Side-chain preferences of a minibinder at a basic winged helix surface

A surface rich in lysine and arginine poses a mixed chemical problem: its side chains end in positive charges that need water or a polar partner, yet their long stems are hydrocarbon. At the site considered here, on an ArnR1-like winged helix-turn-helix domain-containing protein from Methanocella, such residues lay alongside nonpolar ones. All structures and outcomes below were computed, so each verdict reflects a predicted interface and not a measured affinity.

Target sequence: MQRKAILLFSDTMAEATVEEKIASYISGNVKRKQILDVLHKNGSETFDSLRKLTRTPKLMLEKVLKDMEEKDVIVRDGDTFTLTENGKKAANVLPKQSTRSGSSRFDANIRREI

Starting binder sequence: SSSPATLDLLFRLLARVDQLIDRLPNPDEEREWVDRQLQEAVRGSGAGDDDEAILRVMIKALRKIIEELEKKL

The 73-residue binder met the target with three helices. Helix 1 lay against target N29, K31, P57 and M60, helix 2 ran past target R51, R55 and P57 to L59, and helix 3 reached target L59, M60 and K63. Every edit was made in the binder, and each mutant was compared with its parent, the best design up to that point.

1. E32H replaced a helix 2 glutamate that formed a salt bridge with target R51. The mutant was predicted to bind far worse. It could not be placed reliably on the target, plausibly because a mostly neutral histidine could not sustain the charge pair.

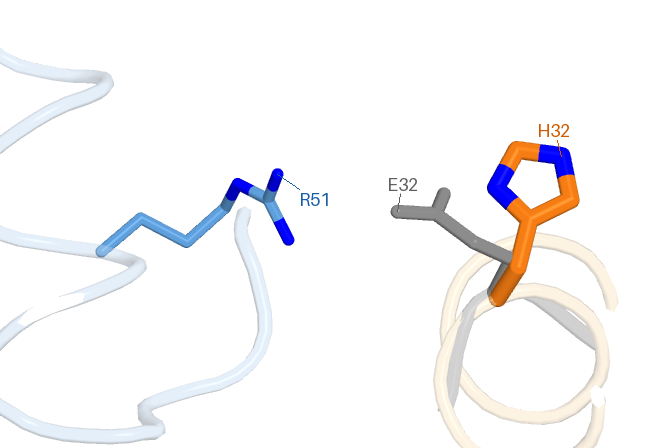
E32H overlaid on the parent's pose, with the old side chain in gray, the new one in orange and target R51 in blue. Throughout, dashed lines are the polar contacts of just the one model drawn; the text counts only contacts that most of the models share.

2. D18F put phenylalanine in place of a helix 1 aspartate that grazed target R55. This gave a far poorer predicted binder, with no dependable binding geometry. Losing an acid beside a basic loop may have been costly, as may the bulk of the ring.

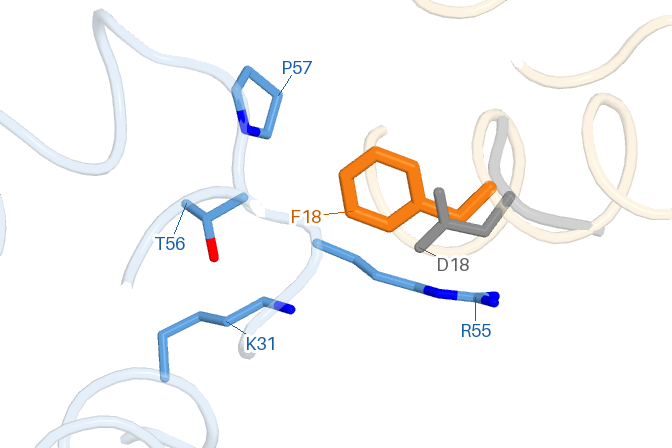
D18F overlaid on the parent's pose, with target K31, R55, T56 and P57.

3. D22R reversed the charge of another helix 1 aspartate at the fringe of target R55. The mutant was predicted to bind worse. Its contacts were uncertain, but repulsion between the arginines was a reasonable explanation.

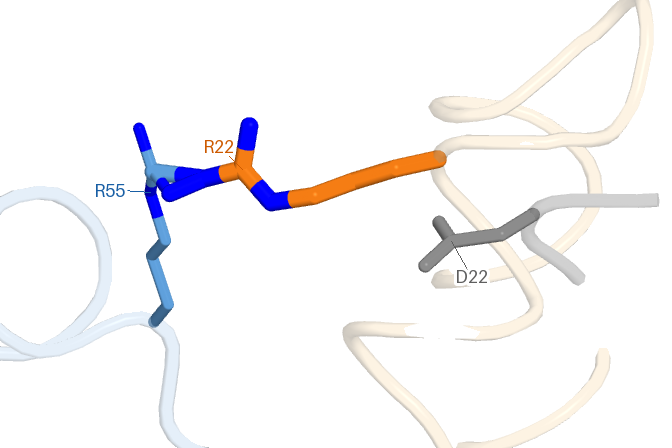
D22R beside target R55.

4. E32G removed the helix 2 side chain that paired with target R51. Predicted binding was far worse, and no trustworthy complex emerged. Glycine can destabilize a helix, but the similar result with histidine pointed to the missing carboxylate as a shared cause.

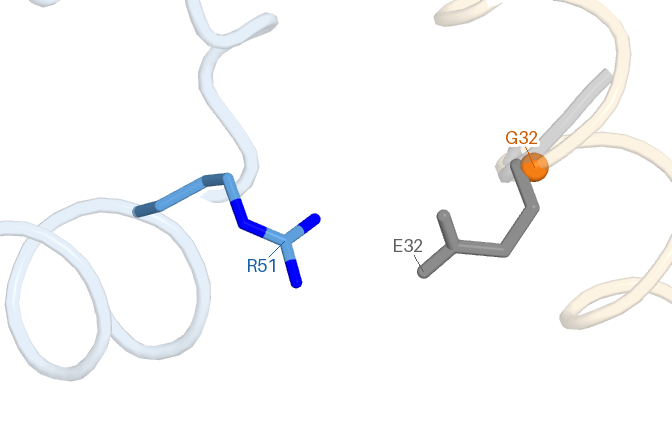
E32G superimposed on the parent's pose near target R51.

5. L38F enlarged a helix 2 leucine that rested against P57 in a target loop. The result was a poorer predicted binder whose orientation remained unresolved. A rigid ring may have fitted badly in the space that leucine occupied.

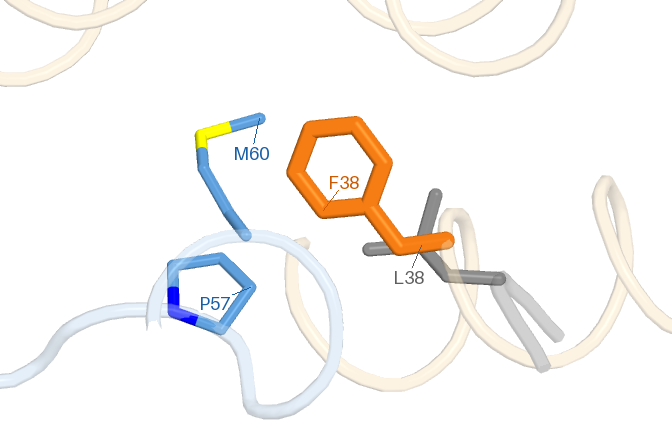
L38F with target P57 and M60.

6. L38V shortened the same leucine opposite target P57. This mutant was also predicted to bind worse and lacked a reliable placement. Valine may have fallen short of the proline, and its branching next to the backbone is less favorable in a helix.

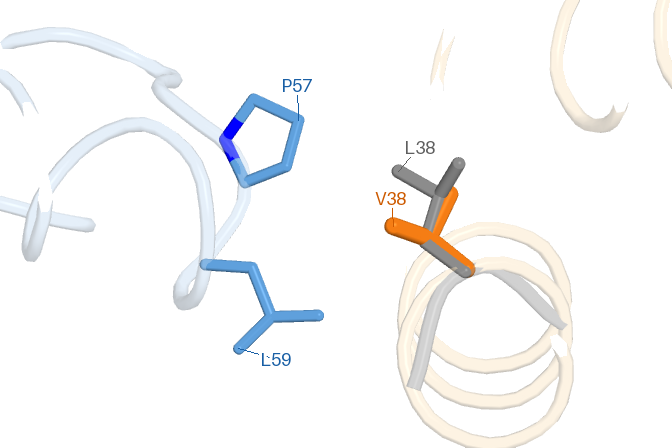
L38V overlaid on the parent's pose, with target P57 and L59.

7. R31K exchanged a helix 2 arginine that lay against target R55 despite their like charges. The lysine mutant was a far poorer predicted binder. No firm contacts could be assigned, though lysine presumably kept the repulsion while giving up the flat guanidinium group that lets arginines stack.

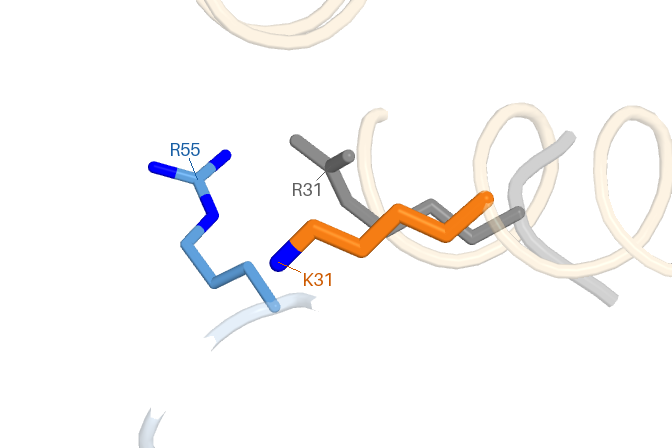
Binder edit R31K beside target R55.

8. D22Y introduced tyrosine where the helix 1 aspartate lightly brushed target R55. Predicted binding was essentially unchanged, and the parent was retained. The tyrosine found no lasting partner, and binder Q39 lost contact with target L59. Set beside D22R, this suggested that the acid was dispensable here but a positive charge was unwelcome.

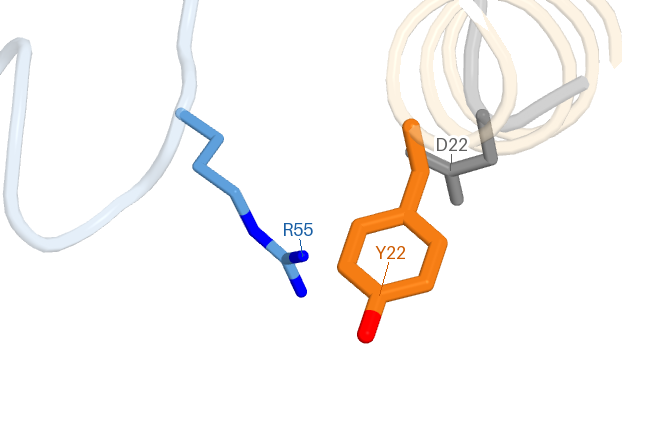
D22Y near target R55.

9. L38Y substituted tyrosine for the helix 2 leucine touching target P57. The mutant was predicted to bind far worse, and its position on the target was indeterminate. Together with the phenylalanine and valine results, this implied a close fit for leucine, with burial of a hydroxyl perhaps adding to the cost of a ring.

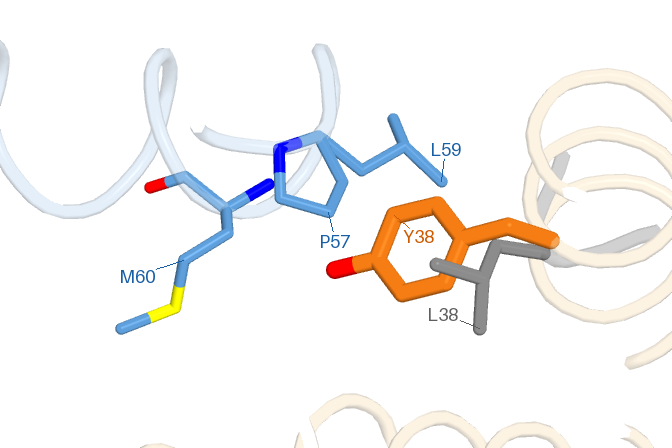
L38Y superimposed on the parent's pose, with target P57, L59 and M60.

10. E32R turned the helix 2 partner of target R51 from an acid into a base. A far poorer predicted binder resulted, again without a credible pose. The new arginine probably repelled its former partner, and every replacement tried here was consistent with a need for the salt bridge.

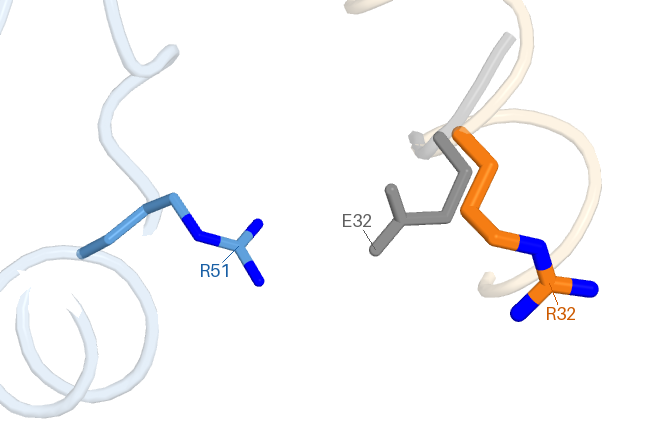
Binder edit E32R overlaid on the parent's pose beside target R51.

11. L7I swapped a helix 1 leucine, in marginal contact with target R32, for its isomer. The mutant was predicted to bind far better and became the parent. Binder I7 held no consistent target contact, although binder L14 now reached target K31. A subtle change in how the helix sat was possible, but the contacts did not explain so large a gain.

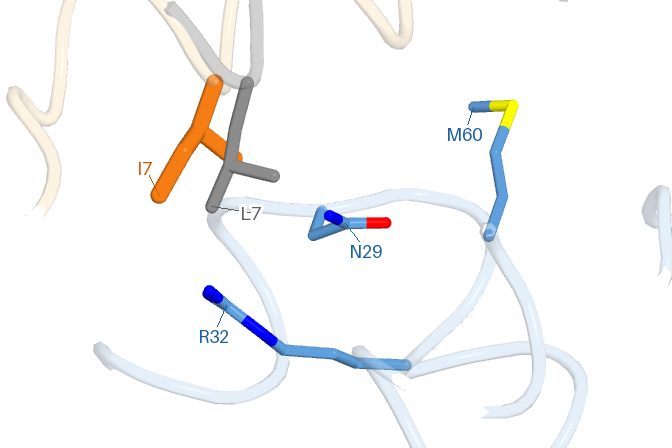
L7I with target N29, R32 and M60.

12. I7H replaced that isoleucine, which had no stable partner on the target. Predicted binding was worse, so isoleucine stayed. The histidine skimmed target N29 and the binder shifted, bringing its F11 to target V30, its D18 to target R55 and its E32 into a salt bridge with target K58. In exchange, binder F11 left target V64, while binder L14 and D18 lost their hold on target K31. Position 7 therefore seemed to act indirectly, through the seating of helix 1.

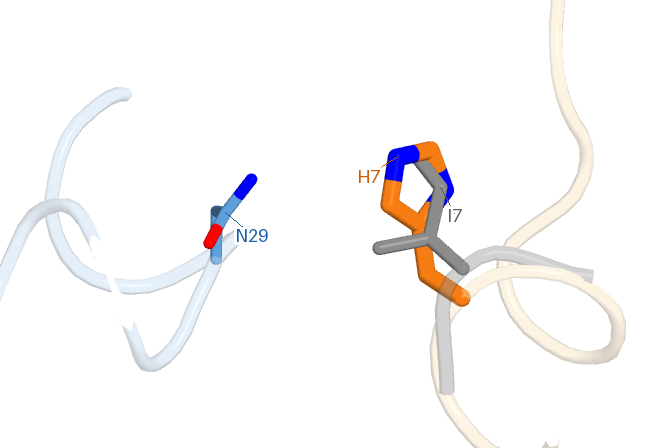
I7H near target N29, with the parent overlaid on the mutant's pose.

13. L14Y altered a helix 1 leucine nestled among target K31, P57 and M60. This produced a far better predicted binder, and the edit was carried forward with L7I. The tyrosine kept the contacts with target P57 and M60 and added a hydrogen bond to the backbone of target R55. Elsewhere, binder F11 gained contact with target T56, and binder D35 lost its packing against target K58. Tyrosine probably suited the site because its ring covered nonpolar surface while its hydroxyl could reach the loop's main chain.

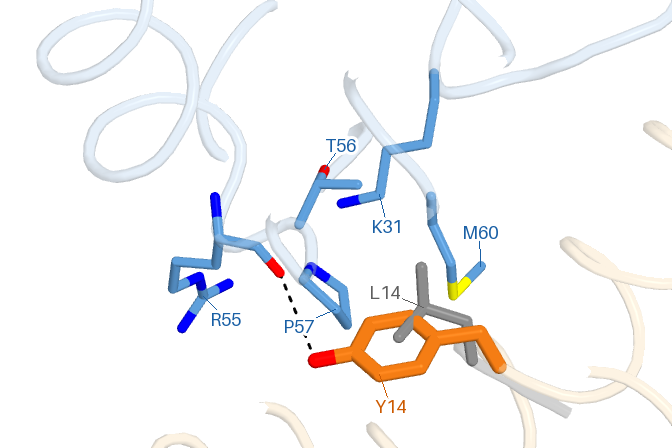
L14Y among target K31, R55, T56, P57 and M60.

14. L10F placed phenylalanine where a helix 1 leucine leaned on target M60. The mutant was predicted to bind far worse. The ring touched target P57 as well as M60, but the binder moved. Although its D18 gained a salt bridge with target R55, its R31 and E32 approached the like charges of target R51 and D48, respectively. Binder I7, D8 and F11 also parted from target D67, R32 and N29, in that order. The wider disturbance apparently outweighed the added local contact.

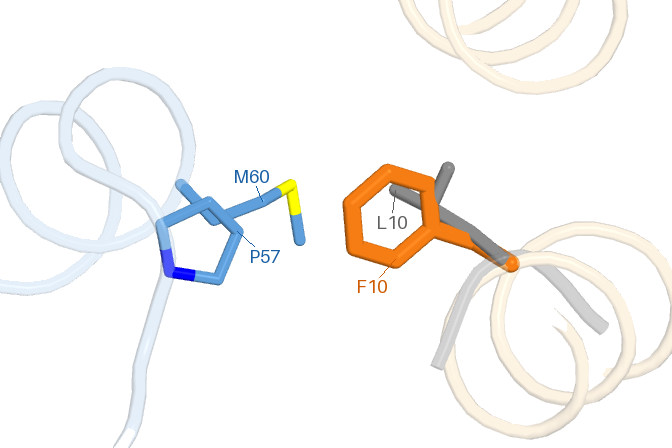
L10F with target P57 and M60, the parent superimposed on the mutant's pose.

15. R31F made the helix 2 arginine adjoining target R55 neutral and aromatic. Predicted to bind better, this mutant became the parent. The ring lay against target R51, R55, T56 and P57. In the shifted pose, binder D18 formed a salt bridge and a backbone hydrogen bond with target R55, which binder I21 also touched, while binder I7, D8 and F11 lost contact with target D67, R32 and T56, respectively. Unlike lysine, phenylalanine removed the like charge and preserved a flat face, a likely reason for their opposite outcomes.

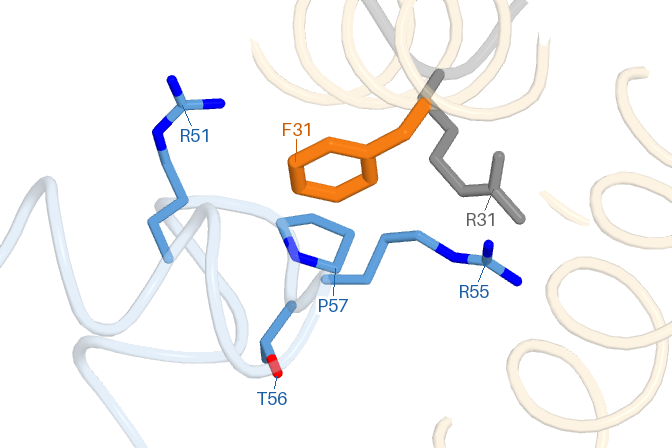
R31F with target R51, R55, T56 and P57.

16. Q39L changed a helix 2 glutamine that contacted target K58 and L59. The mutant was predicted to bind about as well as the parent and was not carried forward. Leucine retained only the contact with target L59, so any benefit from a more nonpolar pairing may have been offset.

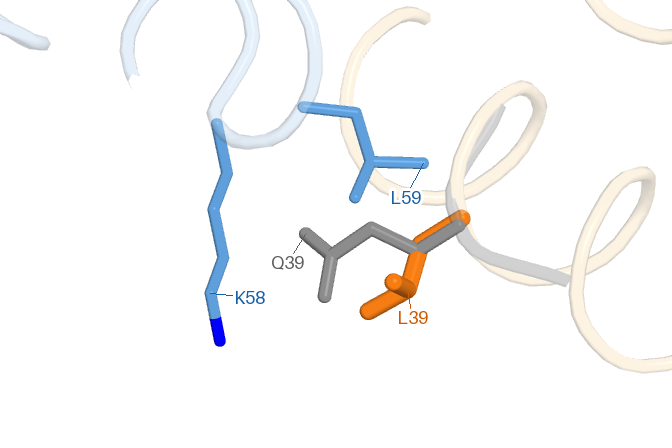
Q39L beside target K58 and L59.

17. F31Q put glutamine in place of the ring spanning target R51, R55, T56 and P57. It yielded a poorer predicted binder, and phenylalanine was kept. Glutamine reached only target R55, while packing against target K58 passed from binder Q39 to binder D35. Because glutamine is also neutral, the ring's breadth seemed to matter beyond the removal of charge.

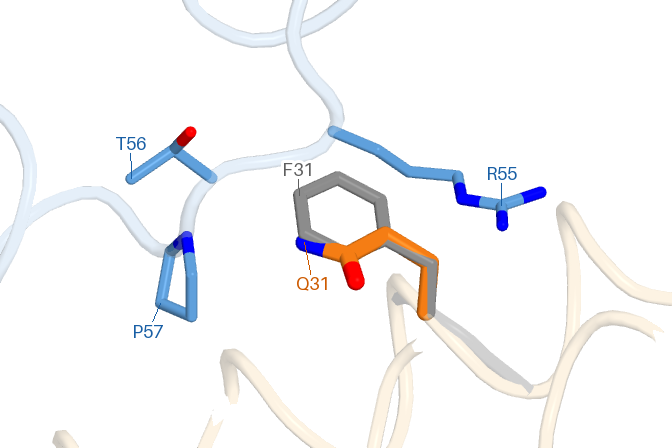
F31Q with target R55, T56 and P57, the parent overlaid on the mutant's pose.

18. L10Y installed tyrosine at the helix 1 leucine facing target M60. Predicted binding stayed about level, leaving the parent in place. Tyrosine maintained that contact, and binder L55 lost touch with target K63. A ring was thus tolerable here, but L10F had been made before R31F, so the contrast could reflect either the hydroxyl or the different parent.

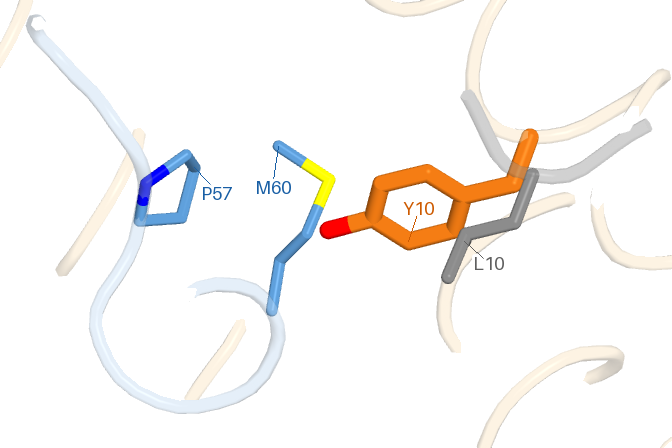
L10Y near target P57 and M60.

19. F11M replaced a helix 1 phenylalanine surrounded by target N29, K31, M60 and V64. The mutant was predicted to bind worse. Methionine still met target K31 and M60 but missed N29 and V64, suggesting that a slender, flexible chain could not fill the space as the ring had.

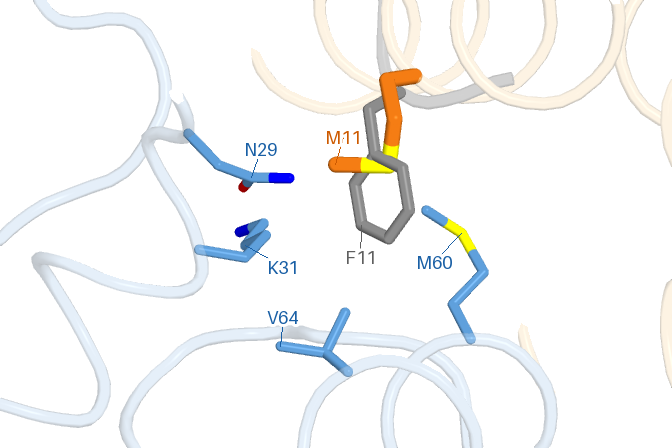
F11M among target N29, K31, M60 and V64.

The best design of the series was mutant 15, which carried L7I, L14Y and R31F. It was predicted to bind far better than the starting design, and its interface was modelled with confidence.

Final binder sequence: SSSPATIDLLFRLYARVDQLIDRLPNPDEEFEWVDRQLQEAVRGSGAGDDDEAILRVMIKALRKIIEELEKKL

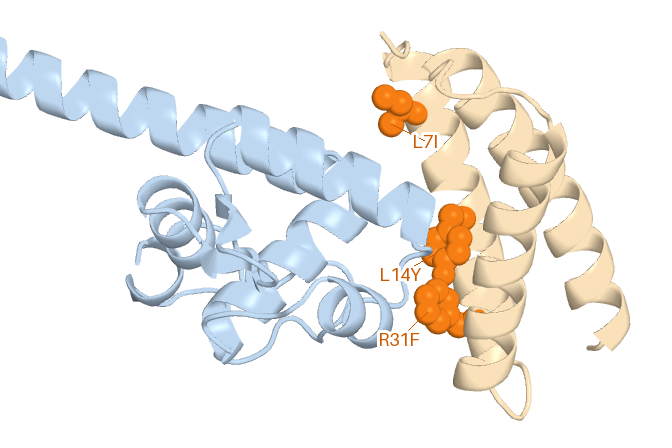
The final complex, with the target in pale blue, the binder in pale orange and the side chains changed by L7I, L14Y and R31F as orange spheres.

Overall, the predictions favored aromatic side chains spread over the target's R55 to P57 loop and the surface around its M60. On the binder, this meant a broad phenylalanine at position 11, a tyrosine at 14 able to hydrogen-bond to the loop backbone, and a flat, uncharged ring at 31. Leucine was preferred at 38, against target P57, and isoleucine at 7, for reasons the contacts left unclear. Binder acids complemented this packing in the final model: E32 and D35 paired with target R51, and D18 with target K31 and R55, although D35 was never varied.

The predictions disfavored replacing binder E32, exchanging D18 for phenylalanine, placing a positive charge at 22 or 31 near target R55, resizing L38, or trading the rings at 11 and 31 for flexible chains. Tyrosine at 10 or 22 and leucine at 39 were tolerated without benefit, whereas phenylalanine at 10 was strongly disfavored in the parent tested. Added bulk was favored only at particular positions, where it appeared to match the shape and polar groups of the target's loop.